The target is a lysozyme from Chitinibacteraceae.

Target sequence: MAKLNAKTIAATVATLSLAATMLVKPFEGKRNVTYLDPIGIPTACYGHTGPTVRVGQVNTDAQCNALLEVDLASALADVDRCTPNLATSPRAAFTSLAFNIGGAKYCASSLAKKANAGDLRGACAELSRWVYAAGKPLNGLIKRRAAERAICEQDMHRRSG

Starting minibinder: MNKEELKEEIKEYKDEKLEKAKKNIEKLGLKLSEEDYDPDLQFLHELEEKVIDLADKGIIFDEDDEEVRKEIKKQIKKVLKELK

In silico complex, binder last:
Amino acid sequence: MAKLNAKTIAATVATLSLAATMLVKPFEGKRNVTYLDPIGIPTACYGHTGPTVRVGQVNTDAQCNALLEVDLASALADVDRCTPNLATSPRAAFTSLAFNIGGAKYCASSLAKKANAGDLRGACAELSRWVYAAGKPLNGLIKRRAAERAICEQDMHRRSG
Amino acid sequence: MNKEELKEEIKEYKDEKLEKAKKNIEKLGLKLSEEDYDPDLQFLHELEEKVIDLADKGIIFDEDDEEVRKEIKKQIKKVLKELK
């Protein structure tokens, strides 16, 4: 039997760790007490929603981390499905984007199209477009997209044209 | 490669990527707390162990292989379900 490629396993672990620690946790913020968002959706922890979320529930840090892990896995699955074969750093950056905007918007994006066409630097640049909420650019999203782009490009060498 | 060597390779690769990311984010003038840098993500440790266990059973892993990606996603969901 062929041995497992340690780099392949490391890439997935590193992808999830990069997305969680450098992007999602710092920029999503955490609220241990479940609340209603502005449109009335019960929301927990790092922005988690779903049928089990009840306003007024108090979540421990461990429960918030478990919810984050589920949502992060879902976002990674969407990224891997719609843009297969990404290297670790762009895979992490795009997972953070999909976590934030949702898999459907990620998969339909011009970013995903560029990635599938082999234009990874162009796909990284597309991150800068996702800065709007309710028609207005938000400084928090601008900062988040900049961090995602910096990670997206961190293993890329000088520009090739 | 045995399990301990595989764990160390995963750790080294992960740490390299995280350290580079920390430097690049800090160059943007953004602050990262120590708490955010190394979160308690028990699931990631359990995922690593599950993937290593599959390797011991002779499953060939390639990050470009769709079947491997599906199995990893399945194991993620299984571990998270058990954490409830």
């Amino acid at each position: 039997m062929a041995k497992l490629n340690a780099k392949t396993i490391a890439a997935t672990v590193a992808t999830l760790s990069l997305a969680a620690t450098m992007l999602v946790k710092p920029f999503e913020g955490k609220r241990n007490v479940t609340y209603l968002d502005p449109i009335g959706i019960p929301t927990a922890c790092y922005g988690h929603t779903g049928p089990t979320v009840r306003v007024g529930q108090v979540n421990t840090d461990a429960q918030c981390n478990a919810l984050l892990e589920v949502d992060l896995a879902s976002a990674l699955a969407d990224v891997d499905r719609c843009t297969p074969n990404l290297a670790t750093s762009p895979r992490a950056a795009f997972t953070s984007l999909a976590f934030n905007i949702g898999g459907a918007k990620y998969c339909a994006s011009s970013l995903a199209k560029k990635a599938n066409a082999g234009d990874l630097r162009g796909a990284c640049a597309e991150l800068s477009r996702w800065v709007y909420a309710a028609g207005k650019p938000l400084n928090g999203l601008i900062k988040r997209r900049a961090a995602e782009r910096a990670i997206c490009e961190q293993d890329m060498h000088r520009r090739s044209g | 490669m045995n399990k301990e060597e595989l764990k160390e390779e995963i750790k080294e690769y992960k740490d390299e990527k995280l350290e580079k990311a920390k430097k690049n984010i800090e160059k943007l003038g953004l602050k990262l707390s120590e708490e955010d840098y190394d979160p308690d993500l028990q699931f990631l440790h359990e995922l690593e162990e599950k993937v290593i266990d599959l390797a011991d059973k002779g499953i060939i892993f390639d990050e470009d292989d769709e079947e491997v990606r599906k199995e990893i996603k399945k194991q993620i969901k299984k571990v998270l379900k058990e954490l409830k």

All structures here come from modelling, and every effect on binding is predicted from them rather than measured.

## Step 1: L47N/E63L

Benchmarked against the starting design, L47N/E63L ranks far lower for predicted binding. Binder L47, in helix 2, only grazes target L16, and loop residue E63 has no stable contact. The variant yields no reliable pose. Losing a nonpolar helix residue or exposing leucine on a loop could each be costly, but the effects cannot be separated.

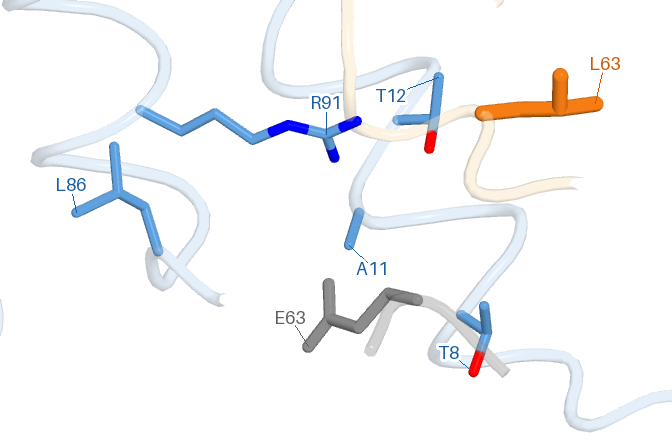
E63L near target T8, A11 and T12, overlaid on the earlier pose, with the old side chain gray, the new one orange and target residues blue. These views use one predicted model apiece and draw its polar contacts as dashes; a bond that most other predictions lack is treated as absent in the text.

## Step 2: L30K

Computationally, the binder carrying L30K binds much less favorably than the baseline, still the starting design. Binder L30 sits in a loop against target K143, and with lysine there the model cannot place the binder confidently. Bringing positive charges together may be unfavorable in this setting, though no pose confirms it.

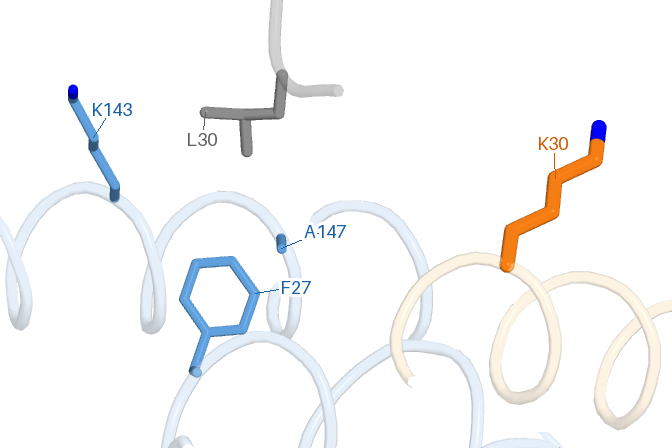
L30K overlaid on the earlier pose, with target F27, K143 and A147.

## Step 3: Y37L/Q42R

Y37L/Q42R is predicted to bind more strongly and becomes the baseline. In the binder's loop, L37 rests on target M22 as the tyrosine did, while R42 in helix 2 keeps the backbone hydrogen bond to target E69. Leucine suits a methionine surface and arginine may complement the nearby acid, but the unchanged contacts do not explain the gain.

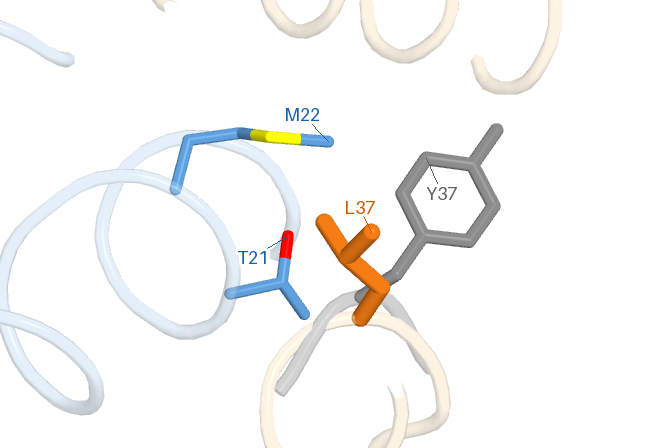
Y37L beside target T21 and M22.

## Step 4: K22P

The predicted effect of K22P is much weaker binding. Binder K22 lies against target M22, and the proline variant has no dependable pose. Proline lacks a backbone NH, so it probably disrupts helix 1, which supplies much of the interface.

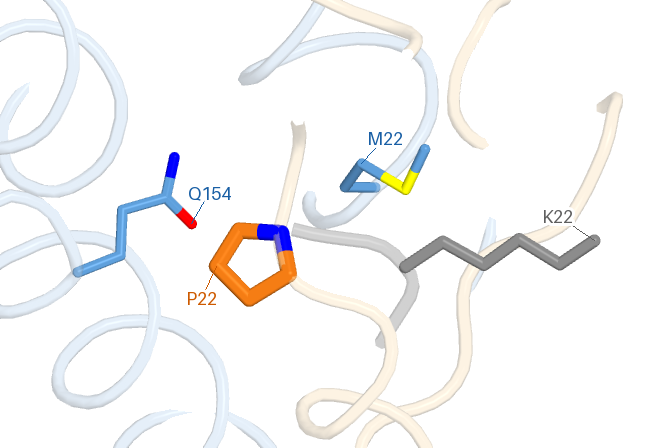
K22P overlaid on the earlier pose, with target M22 and Q154.

## Step 5: L6I

Checked in silico, L6I looks like a wash, so the baseline stays. Binder L6 in helix 1 contacts target A6 and I9, whereas isoleucine only brushes A6. Binder I10 also loses target I9, while binder F43 and L83 pick up target A73 and V70, respectively. These changes may offset one another.

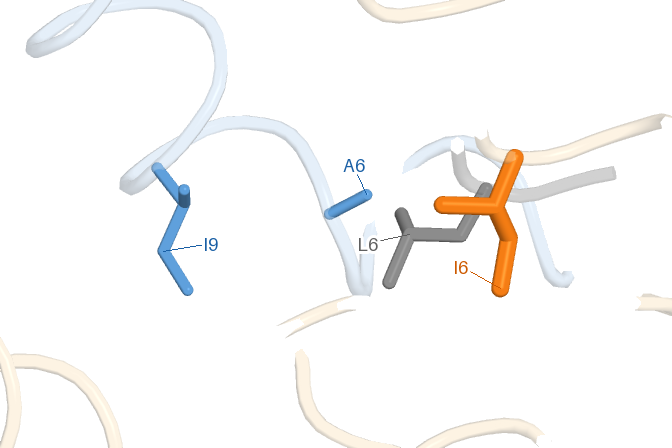
L6I beside target A6 and I9.

## Step 6: K14R/L30K/V51A

Against the baseline, K14R/L30K/V51A ranks higher for predicted binding, and all three substitutions carry forward. Binder R14 in helix 1 keeps target A14 and S17, and the smaller A51 in helix 2 still meets target I9. Binder position 30 previously lay against target F27 and K143. As lysine, it leaves K143, packs against P26 and F27, and hydrogen-bonds to the P26 backbone. Elsewhere, binder I25 loses target M22 and binder L44 loses target S17.

L30K alone fared badly in step 2, so its effect appears to depend on the surrounding sequence. No single substitution can take the credit.

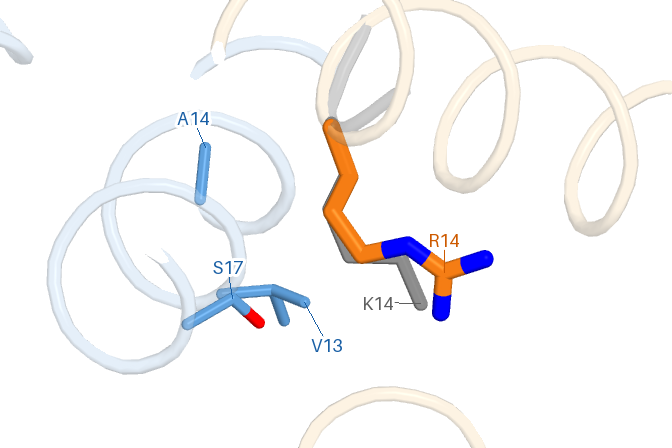
K14R with target V13, A14 and S17.

## Step 7: K20T/R42K/F61S

In the model, K20T/R42K/F61S binds far less favorably than the baseline and gives no trustworthy pose. Previously, binder K20 in helix 1 contacted target Q154 and formed a salt bridge with D155, R42 made its backbone hydrogen bond to target E69, and loop residue F61 covered target L4. Threonine cannot form that salt bridge and serine offers little nonpolar surface, so either loss could contribute.

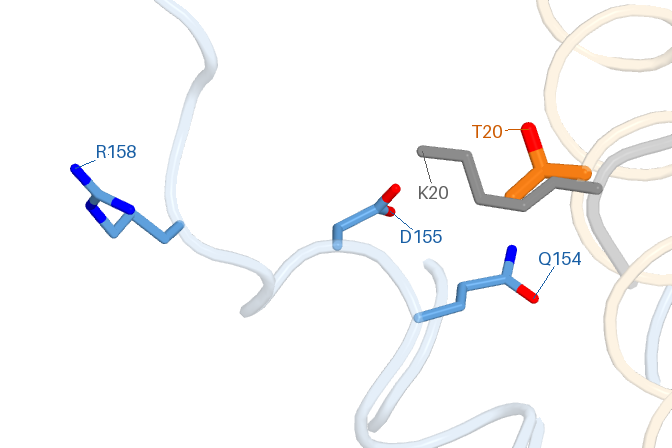
K20T with target Q154, D155 and R158.

## Step 8: R14F/E35L

R14F/E35L is expected to bind much more weakly than the baseline. Binder R14 lay along target A14 and S17, while loop residue E35 made a backbone hydrogen bond to target K25 and a salt bridge to target K30. No convincing pose remains. Leucine cannot pair with a charge, and a rigid ring may fit poorly where arginine could bend, but neither is tested alone.

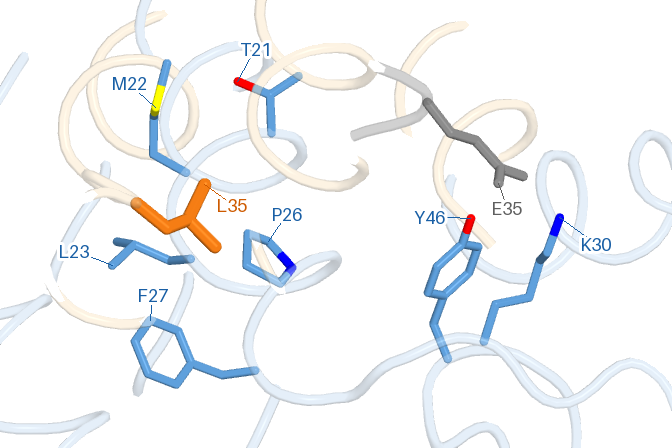
E35L overlaid on the earlier pose, with target residues including P26, F27 and K30.

## Step 9: K20R/D36N

The predicted effect of K20R/D36N is far weaker binding. Binder K20 paired with target D155 while sitting close to target R158, and loop residue D36 rested against target K25 and P26. The variant cannot be placed reliably. Arginine might fit less well beside R158, and asparagine gives up a negative charge near K25, so even these conservative substitutions have plausible costs.

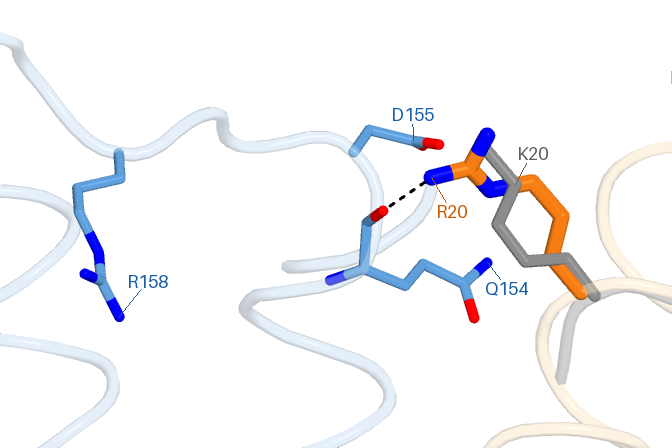
K20R with target Q154, D155 and R158.

## Step 10: P39V

In silico, P39V looks like a major downgrade. Binder P39 touches target T21, and valine reaches A20 as well. However, the pose shifts, and binder I10, L41 and F43 lose target V13, N65 and L72, respectively. Proline probably holds this loop in a shape that serves the wider interface.

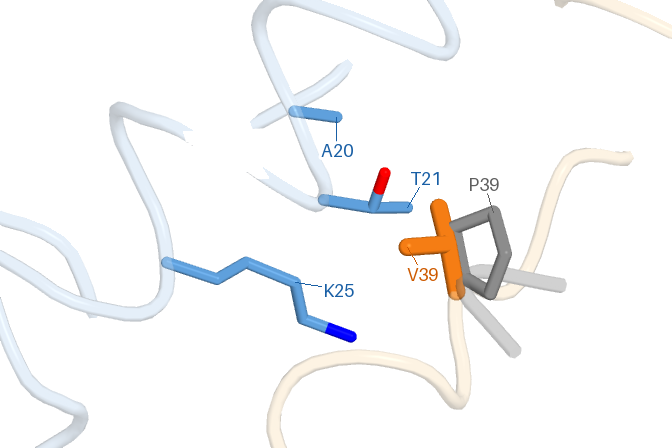
P39V with target A20, T21 and K25.

## Step 11: D36I/F43E

Compared with the baseline, D36I/F43E ranks far lower for predicted binding, with no confident placement. Binder D36 contacted target K25 and P26. Binder F43, in helix 2, packed against target L16, E69 and L72 and made a backbone hydrogen bond to E69. Glutamate would put a charge beside leucines and another acid, while isoleucine removes the charge near K25. Both could hurt.

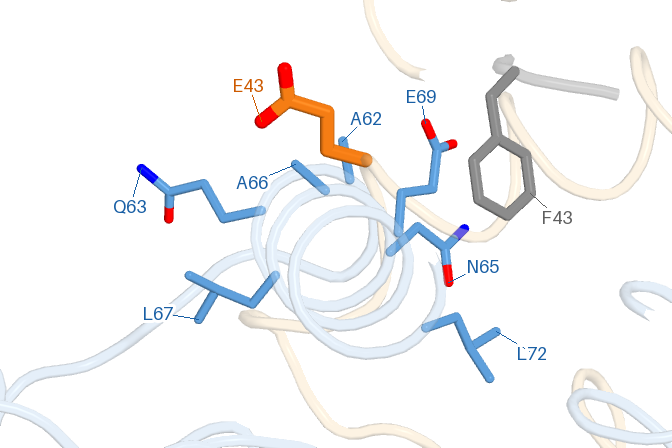
F43E overlaid on the earlier pose, with target residues including N65, E69 and L72.

## Step 12: V68G

Computationally, the V68G binder binds far more favorably and becomes the baseline. Binder V68, in helix 3, only skims target L4 and T8, and glycine retains just a faint contact with L4. The gains lie elsewhere: binder R14 and L47 both reach target V13, and binder I59 forms a backbone hydrogen bond with target N5. Removing the side chain may let the binder settle more closely, though the local contacts alone do not account for so large a change.

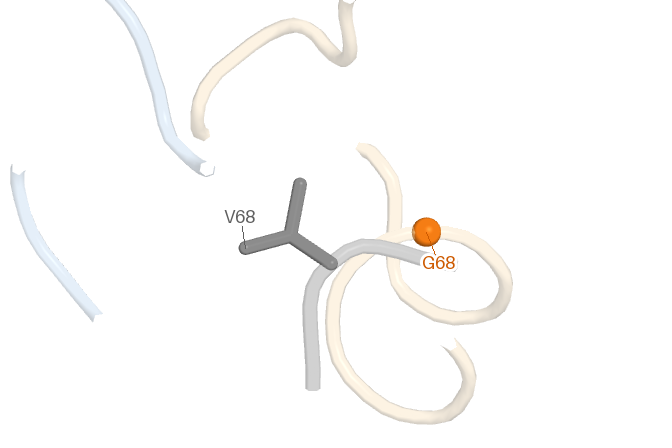
V68G with the old binder overlaid on the new pose and no target residue close enough to draw.

## Step 13: K50D

K50D is predicted to bind much more weakly than the baseline. Binder K50 in helix 2 lightly touches target I9, and aspartate has no steady contact. Binder R14 loses target V13, while binder E35 regains its backbone hydrogen bond to target K25. These small changes hardly explain the drop, although aspartate's poor helix propensity may contribute.

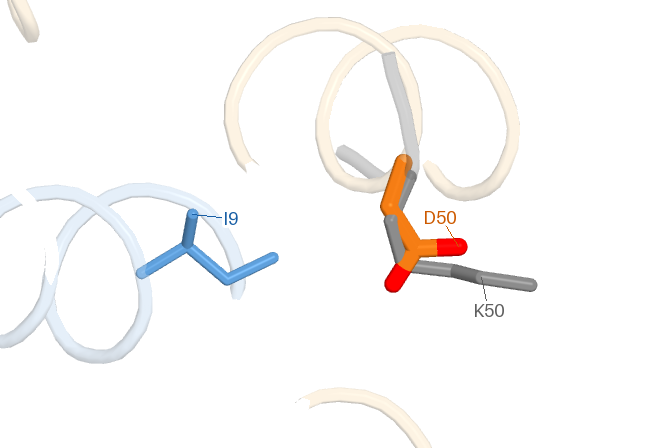
K50D near target I9.

## Step 14: F43H/L47V/A51M

The computed result of F43H/L47V/A51M, all in helix 2, is far weaker binding. Binder H43 keeps the backbone hydrogen bond to target E69 and adds another hydrogen bond to it, but trades target L16 and L72 for A66. Binder V47 loses leucine's contact with target V13, while M51 still meets target I9. Among other rearrangements, binder R14 also leaves V13, although binder E48 reaches it. The added polar bond seemingly fails to compensate for lost nonpolar packing.

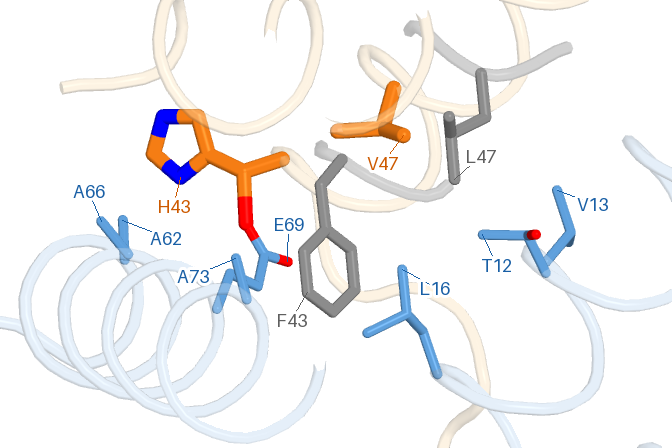
F43H and L47V with target residues including V13, L16, A66 and E69.

## Step 15: A51W/K73T/L80M

Modelled against the baseline, A51W/K73T/L80M looks like a steep downgrade. Binder W51 extends from target I9 to L4 and T12. In helix 3, T73 replaces lysine's hydrogen bond to target N85 with packing on A77, and M80 keeps target A73 but swaps L16 for V70. Binder R14, L44 and L47 all lose target V13. The bulky tryptophan may prop helix 2 away from the target, though the other substitutions could also be responsible.

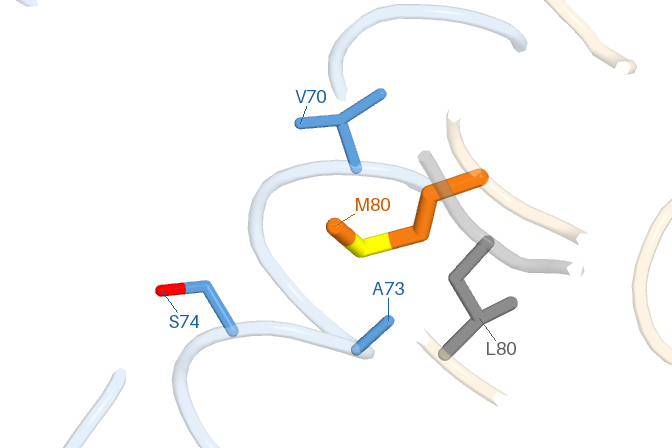
L80M with target V70, A73 and S74, the old binder overlaid on the new pose.

## Final design

The best design comes from step 12 and carries K14R/L30K/Y37L/Q42R/V51A/V68G. Its predicted binding is far better than the start's, and its modelled interface is confident.

Final sequence: MNKEELKEEIKEYRDEKLEKAKKNIEKLGKKLSEEDLDPDLRFLHELEEKAIDLADKGIIFDEDDEEGRKEIKKQIKKVLKELK

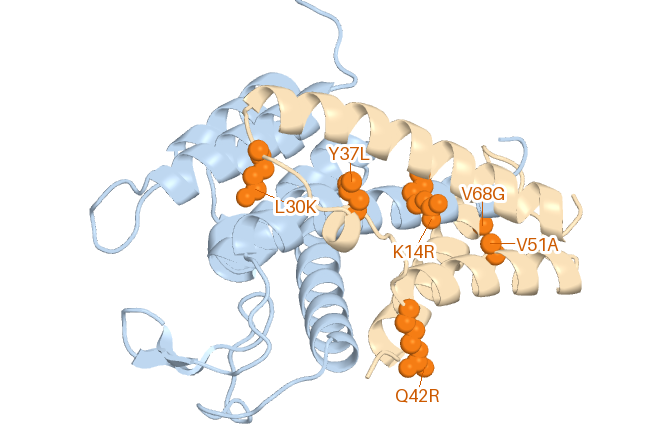
The final complex, with the target pale blue, the binder pale orange and side chains that differ from the start as orange spheres.

## What the predictions favor

The predictions favor nonpolar coverage of the target helix running through I9, V13 and L16. Binder I10, R14, L44 and L47 gather around target V13, while binder F43 and L80 cover target L16. Binder L18, A21 and L37 pack against target M22, and binder F61 against target L4.

Polar contacts flank this surface. Binder K17 and K20 pair with target D155, binder E35 with target K30, and binder Y13 and K73 hydrogen-bond to target T88 and N85, respectively. Binder R42 and F43 make backbone hydrogen bonds to target E69. Many of these preferences rest on modelled contacts or combined substitutions, and the benefit of the set containing L30K cannot be assigned to that lysine.

The clearest single-position preferences in the binder are glycine at 68, proline at 39, lysine over aspartate at 50, and no proline at 22. More tentatively, the predictions argue against polar replacements for F43, bulky residues at 51, and changes to K20, E35 or D36. An added contact is a poor guide when it comes with lost packing around target V13 and L16.